Reading the mutations in a nanobody against a Streptomyces DUF5753 protein

The starting design is this nanobody: QVQLQESGGGLVAAGGSLRLSCAASGNIFINYAMGWYRQAPGKERELVASIGRFGTAVYADSVKGRFTISRDNAKNTVYLAMASLKPEDTAVYYCAAGNALGFLLFGGGPGDYDYWGQGTQVTVSS

Its target is a DUF5753 domain-containing protein from Streptomyces, possibly just one domain of it: MRSDRLLDYSAVLDEAVLRRGFGEPVVMRSQLAHLVELTLTRTTMVQVLPFEHGRHALGGGLLSLKTLDNGARVAHEESITTGTLMEDMESVVEHQRAYNRVRACALSPHDSAAFIRSVMEALPT

Here is the predicted structure of the unmutated complex.
């Protein structure tokens, strides 16, 4: 068994990420549907930061944290203009603190799933 | 590393059926979307169907009611059952796996999928 299997994944998404209409509606619906599925697992957490709390915090992007079964932790920050992958322990710890501050302003996991579903259902057919 | 290998393509008469398979090797991260795209000559590659890890399926309007996507996680395989085939279904069919979160940042085109198969030809004769 490989020791880099994903154990936990969490992300907080700027509301803007969900509202950028790219490509065909069926593609966007596909991606949102699969994002909702990630909110339904014990090992995956996805939260939405609404515009009123997150306009400046995420810059229209996301933060994520992964934990692998070998104990490695990987932090990832994405925005429209930049993406940063952090693998060293010190950088990951620093970003985890920022992540926790941002997610305190985010919708609960349950409300985030409902929000994502509502965006998906509002897409043109 | 994930490798995708399609099978099941071929020539079929209009109104016929085919079942495509896509075997994945390696570990698929839990947040990957998997699915089928197709590309006819001179056309853009288009999404046909996608399926999440727990079975939620999305279909292009042109294939709803005729195609069924399914996933067997024990075999790490995705299937596309195609029925009532029409000449306009003629295309190379590609299996893809992608990071759903990356798609939302970068627009969701074929380049946003992390892994692609080499394609299998489906030809529907009139």
């Amino acid at each position: 068994m490989r020791s880099d299997r994903l154990l936990d994944y969490s992300a907080v998404l700027d509301e803007a990420v969900l509202r950028r209409g790219f490509g065909e509606p069926v593609v966007m619906r596909s991606q949102l549907a699969h994002l909702v599925e990630l909110t339904l697992t014990r090992t995956t957490m996805v939260q939405v930061l609404p515009f009123e709390h997150g306009r400046h915090a995420l810059g229209g992007g996301l933060l994520s944290l992964k934990t692998l079964d070998n104990g490695a932790r990987v932090a990832h920050e994405e925005s429209i203009t930049t993406g940063t992958l952090m693998e060293d322990m010190e950088s990951v710890v620093e970003h985890q603190r920022a992540y926790n501050r941002v997610r305190a302003c985010a919708l609960s996991p349950h409300d985030s799933a409902a929000f994502i579903r509502s965006v998906m259902e509002a897409l043109p057919t | 590393q994930v490798q995708l290998q399609e099978s099941g393509g071929g020539l079929v008469a209009a109104g016929g059926s085919l079942r495509l398979s896509c075997a994945a090797s390696g570990n698929i991260f839990i947040n990957y979307a998997m699915g089928w795209y197709r590309q006819a000559p001179g056309k853009e590659r288009e999404l046909v169907a996608s399926i999440g890890r727990f079975g939620t399926a999305v279909y292009a309007d042109s294939v709803k009611g005729r195609f069924t996507i399914s996933r067997d996680n024990a075999k790490n395989t995705v299937y596309l059952a195609m029925a009532s085939l029409k000449p306009e279904d003629t295309a190379v069919y590609y299996c893809a796996a992608g990071n759903a979160l990356g798609f939302l940042l970068f627009g969701g085109g074929p380049g946003d999928y992390d892994y692609w198969g080499q394609g299998t030809q489906v030809t529907v004769s009139s």

Numbering is sequential along each chain, not by an antibody scheme. The binder's CDR2 lies along a helix, hydrogen bonding to target S30, H34 and E37. Binder N31 and A33 in CDR1 rest on target L38 and H34, and framework L47 covers target V26 and V27. CDR3 puts hydrophobic side chains against target Y9, L13, V17, M28 and L35. All structures and binding effects here are computed, not measured, and may be mistaken.

Each mutant is made from, and compared with, the best design so far, called the template. Mutated positions are always the binder's.

1. G to L at position 52 comes with F to M at position 103. The glycine backbone hydrogen bonds to target H34, and the phenylalanine lies against target M28 and Q31. Computed binding goes down. No reliable pose emerges, so crowding at position 52 is only a guess.

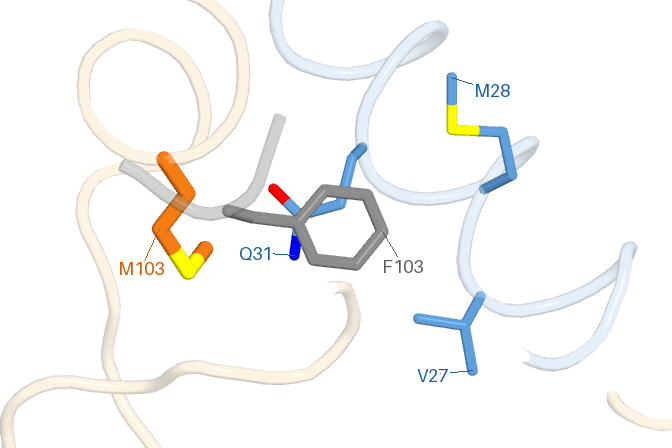
F to M at position 103, overlaid on the template pose, with the old side chain gray, the new one orange, and target V27, M28 and Q31 blue. In every panel, a dashed line is a polar contact in that particular model; the discussion ignores those that don't recur across predictions.

2. Next are F to L at position 54, A to P at position 100 and L to I at position 104. The phenylalanine touches target E37 and T41, the alanine grazes Q31, and the leucine meets V17. Predicted binding is stronger, and this becomes the template. L54 keeps the old contacts, P100 settles on target H34 and L38, and I104 adds target L35. Fuller hydrophobic packing probably helps, though no mutation can be credited alone.

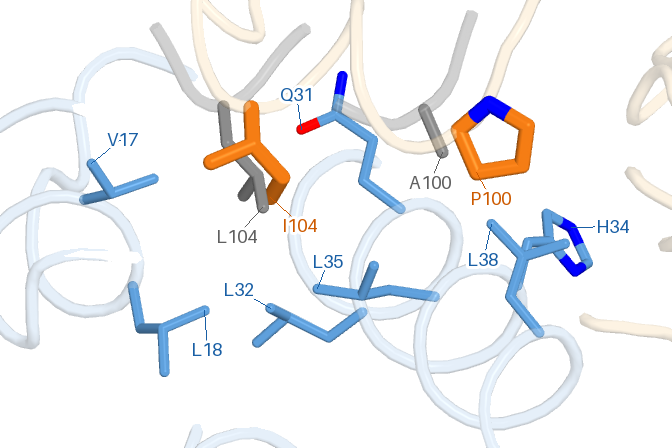
L to I at position 104 and A to P at position 100, with target V17, H34, L35 and L38.

3. N to Y at position 31 is paired with L to V at position 101. Here the asparagine only brushes target L6, while the leucine sits on target Y9, L35 and L38. Computed binding holds level, so the template stays. The tyrosine covers target L6, Y9 and L38, and the valine trades L38 for A11 and L62. Extra contacts need not bring a gain.

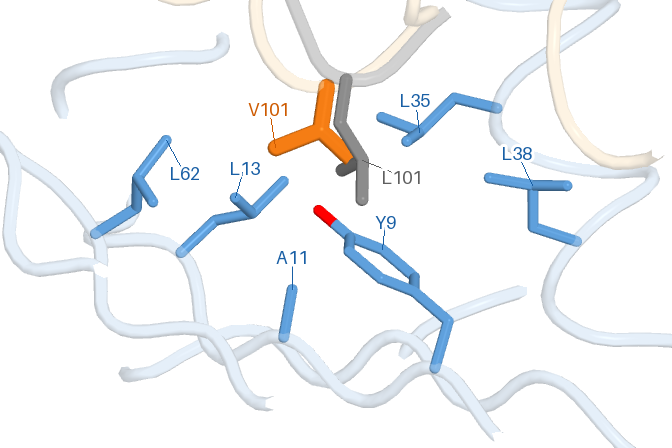
L to V at position 101, among target Y9, A11, L35, L38 and L62.

4. This mutant has Y to F at position 59, which skims target V26, and F to E at position 106, which leans on target E78. Predicted binding is about the same, and neither is kept. F59 remains marginal and E106 finds no lasting partner, suggesting that both positions contribute little.

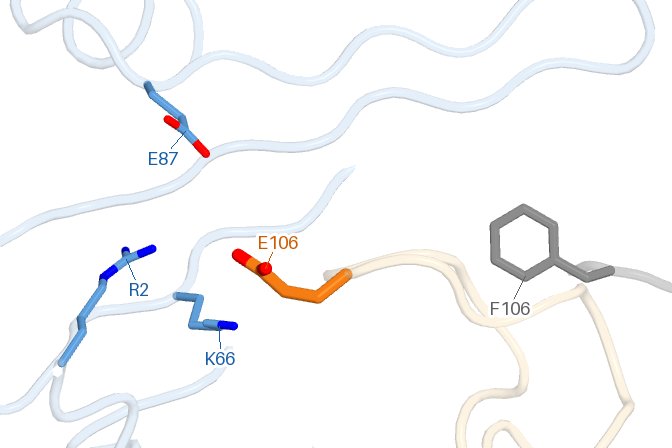
F to E at position 106, with the template overlaid on the new pose and target R2, K66 and E87.

5. R to G at position 53 and G to D at position 55 alter residues whose backbones hydrogen bond to target E37. Computed binding hardly moves, and the template stands. Both bonds survive, presumably because they do not depend on the side chains.

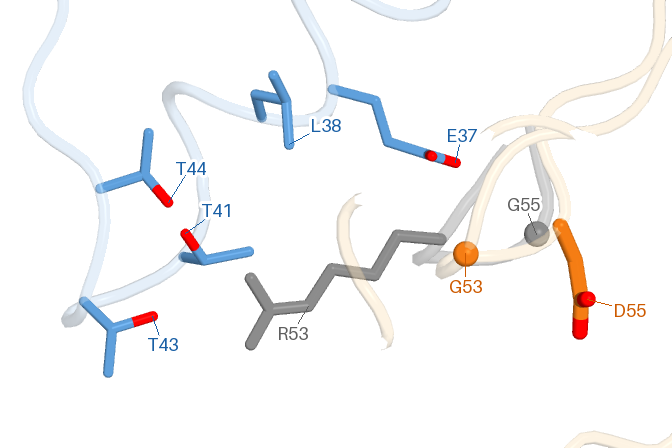
R to G at position 53 and G to D at position 55, near target E37, L38 and T41.

6. G to R at position 102 accompanies F to G at position 103. The glycine has no stable contact, and the phenylalanine rests on target Q31. The pair is predicted to improve binding and is carried forward. R102 forms a salt bridge with target E78, G103 just grazes target Q31, and binder N31 gains a hydrogen bond to target T44. The charge pair is a plausible cause, though glycine's flexibility may also help.

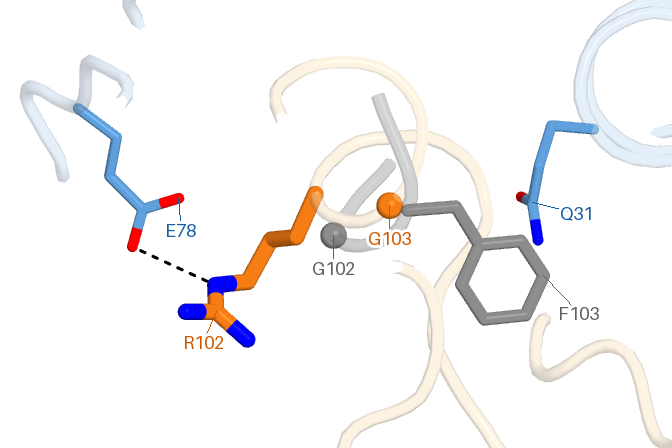
G to R at position 102 and F to G at position 103, with target Q31 and E78.

7. Now come T to H at position 56 and I to L at position 104. The threonine hydrogen bonds to target E37 through backbone and side chain, and the isoleucine touches target V17, M28, Q31 and L32. Predicted binding is essentially unchanged, and the template stays. H56 loses the side-chain bond but keeps the backbone one, while L104 adds target L18. Both seem tolerated, unless their effects cancel.

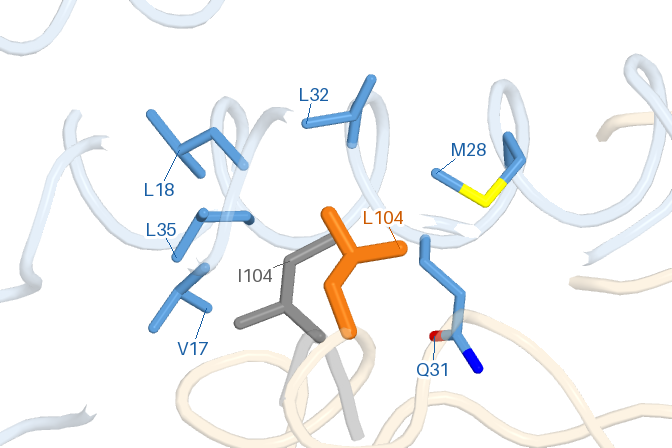
I to L at position 104, among target V17, L18, M28, Q31 and L32.

8. CDR2 takes G to Y at position 52, G to K at position 55 and T to H at position 56. The first old residue hydrogen bonds to target H34, the others to E37. Computed binding goes down sharply, with no dependable pose. Since H56 and a side chain at 55 are tolerated in earlier mutants, suspicion falls on tyrosine crowding the helix, although the lysine is not cleared.

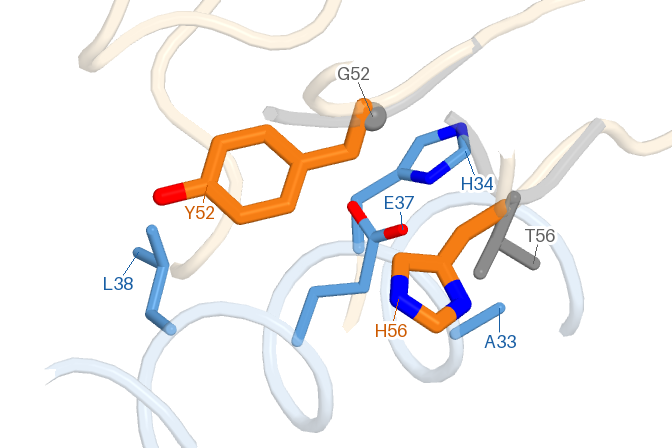
T to H at position 56 and G to Y at position 52, overlaid on the template pose by target A33, H34, E37 and L38.

9. S to L at position 50 is combined with L to D at position 54. The serine hydrogen bonds to target H34, and the leucine lies over target E37, L40 and T41. Predicted binding is far weaker, and the binder cannot be placed with confidence. Replacing a small hydroxyl side chain with bulk could be responsible, as could putting a carboxylate beside target E37.

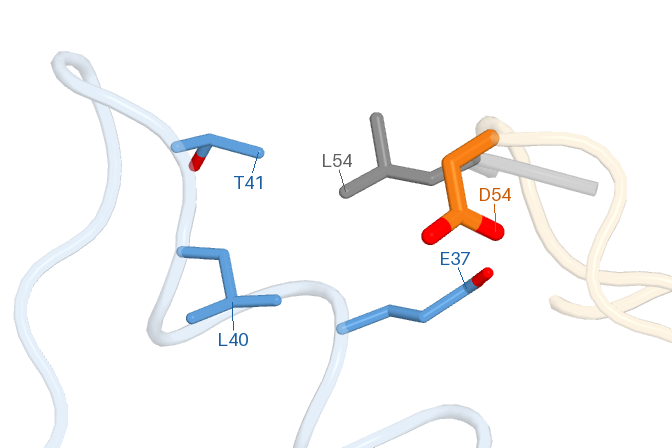
L to D at position 54, overlaid on the template pose by target E37, L40 and T41.

10. The mutations are T to H at position 56, L to K at position 105 and Y to I at position 113. The threonine bonds to target E37, the leucine contacts V17, G61, L62 and E78, and the tyrosine brushes Q31. Together they are predicted to impair binding. K105 gains a salt bridge to target E78 and a hydrogen bond to the S79 backbone, but leaves the hydrophobic patch, probably a poor trade. H56 again lacks the side-chain bond, and I113 makes no persistent contact.

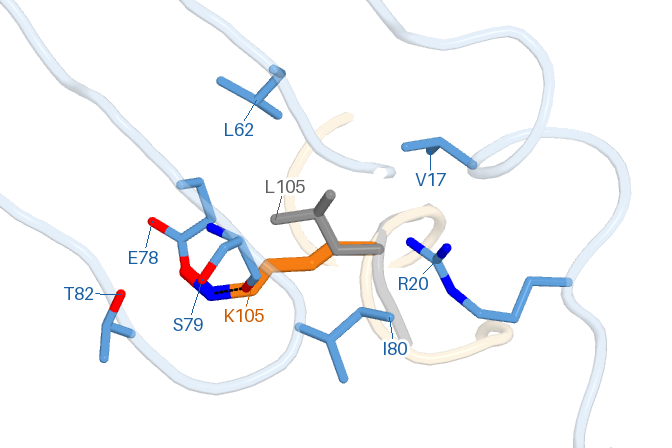
L to K at position 105, with target V17, L62, E78 and S79.

11. S to D at position 50 changes a partner of target H34, and L to A at position 101 changes a residue nestled among target Y9, A11, L13, L35, L38 and V46. Computed binding goes down. D50 hydrogen bonds to target S30 and H34, whereas A101 scarcely reaches the pocket, making lost packing the likelier cause.

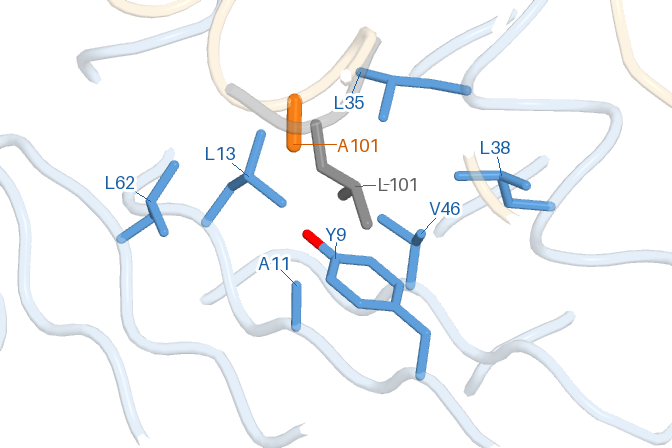
L to A at position 101, among target Y9, L13, L35, L38 and L62.

12. CDR3 receives L to M at position 105, G to T at position 107 and G to V at position 109. The leucine covers the target V17 and L62 patch, G107 bonds backbone to backbone with target F22 and G23, and G109 skims target V27. Predicted binding is similar, so the template remains. M105 holds the patch, T107 touches target M28 instead, and V109 has no steady partner. Flexible, nonpolar methionine seems a fair substitute for leucine.

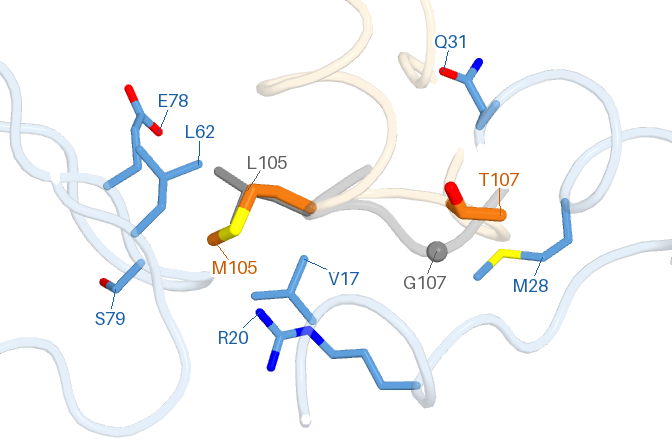
L to M at position 105 and G to T at position 107, with target V17, M28, L62 and E78.

13. Here S to H at position 50 joins L to F at position 105 and G to K at position 107. The old residues engage target H34, the V17 patch, and the F22 and G23 backbone, respectively. Predicted binding is weaker, and the binder shifts. H50 touches target S30 without the H34 bond, F105 stays on the patch, and the K107 backbone bonds to target S30. The added bulk may push the binder out of register.

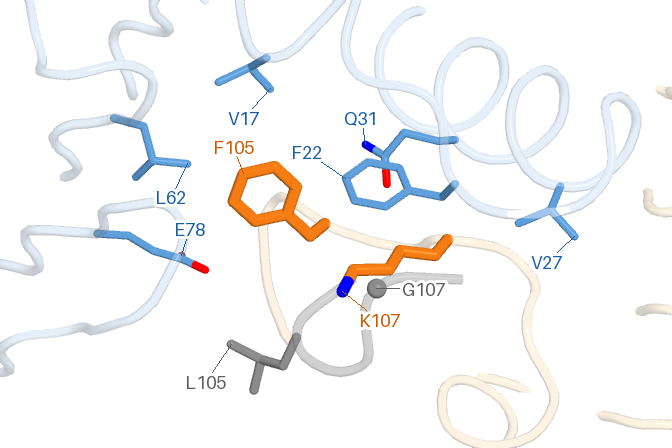
L to F at position 105 and G to K at position 107, with the template overlaid on the new pose and target V17, F22, L62 and E78.

14. This mutant carries L to I at position 54, G to I at position 108 and D to E at position 112. The leucine meets target E37, L40 and T41, the glycine lightly touches G23, E24, V27 and M28, and the aspartate rests on Q31. Computed binding goes down. I54 loses target T41, I108 meets target F22, and E112 makes only glancing contact. Binder G107 loses its backbone bonds, so the loop may need glycine's freedom at 108.

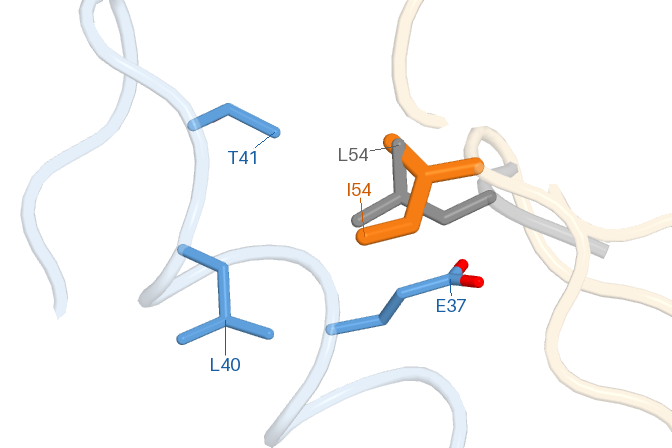
L to I at position 54, beside target E37, L40 and T41.

15. F to P at position 29 and F to L at position 106 replace rings that graze the target, the first at D4 and the second at F22 and I80. Computed binding goes up, giving a new template. P29 and L106 only brush target L6 and I80, so their own contacts do not explain it. Proline may reshape CDR1: binder N27 now reaches target R5 and binder I30 meets target L6 and D8, although binder N31 and R53 lose contacts.

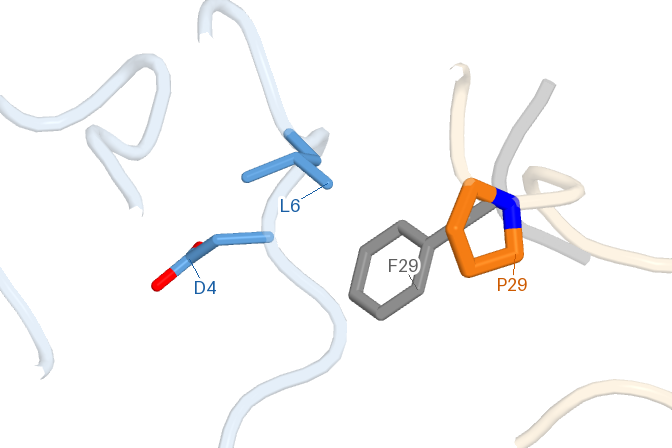
F to P at position 29, near target D4 and L6.

16. P to T at position 100 comes with L to F at position 105. The proline sits on target Q31, H34 and L35, and the leucine on target V17, L62, E78 and S79. The combination is predicted to impair binding. T100 keeps the same partners and F105 gains target R20, G61 and I80, but binder G107 loses its bond to target G23. Lost proline rigidity or the bulky ring could be distorting the loop.

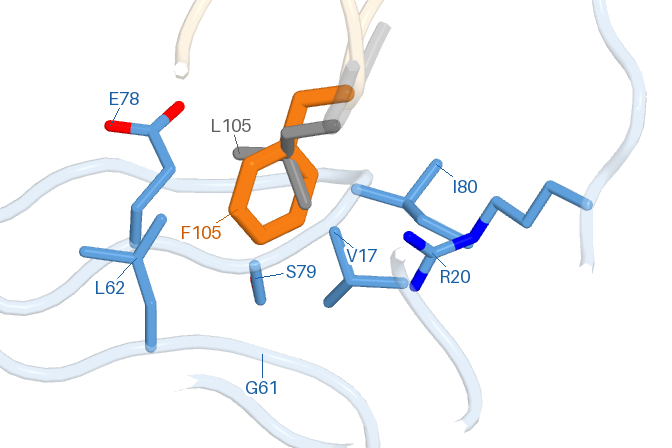
L to F at position 105, with target V17, R20, L62, E78 and I80.

The best design is mutant 15, which also carries the mutations of mutants 2 and 6: QVQLQESGGGLVAAGGSLRLSCAASGNIPINYAMGWYRQAPGKERELVASIGRLGTAVYADSVKGRFTISRDNAKNTVYLAMASLKPEDTAVYYCAAGNPLRGILLGGGPGDYDYWGQGTQVTVSS

Its predicted binding is far stronger than the starting design's, and the modelled interface is moderately confident.

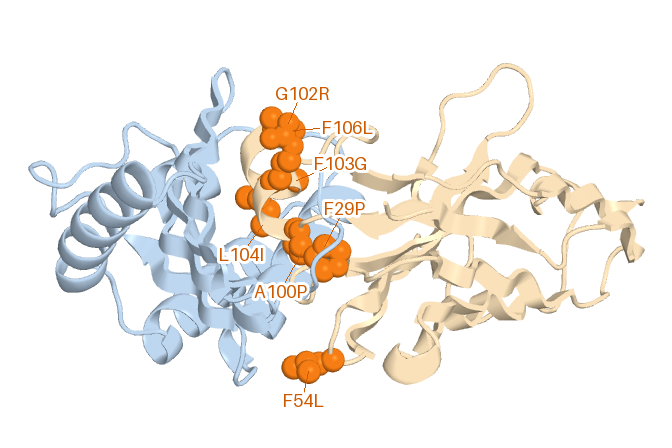
The final complex, with the target pale blue, the binder pale orange and side chains that differ from the start as orange spheres.

Against this target, the predictions favor a CDR2 that fits closely to the helix. That means small S50 and G52 at target H34, backbone bonds from positions 53 to 56 to target E37, and a nonpolar residue such as leucine at 54. In CDR3 they favor proline at 100, an aliphatic side chain larger than alanine at 101, isoleucine or leucine at 104, and leucine or methionine at 105. Arginine at 102 pairs with target E78, while the rings at 29, 103 and 106 appear dispensable.

The predictions argue against bulk at 50, 52 or 108, an acid at 54, and lysine or phenylalanine at 105. Because every mutant combines changes, each of these preferences remains an inference.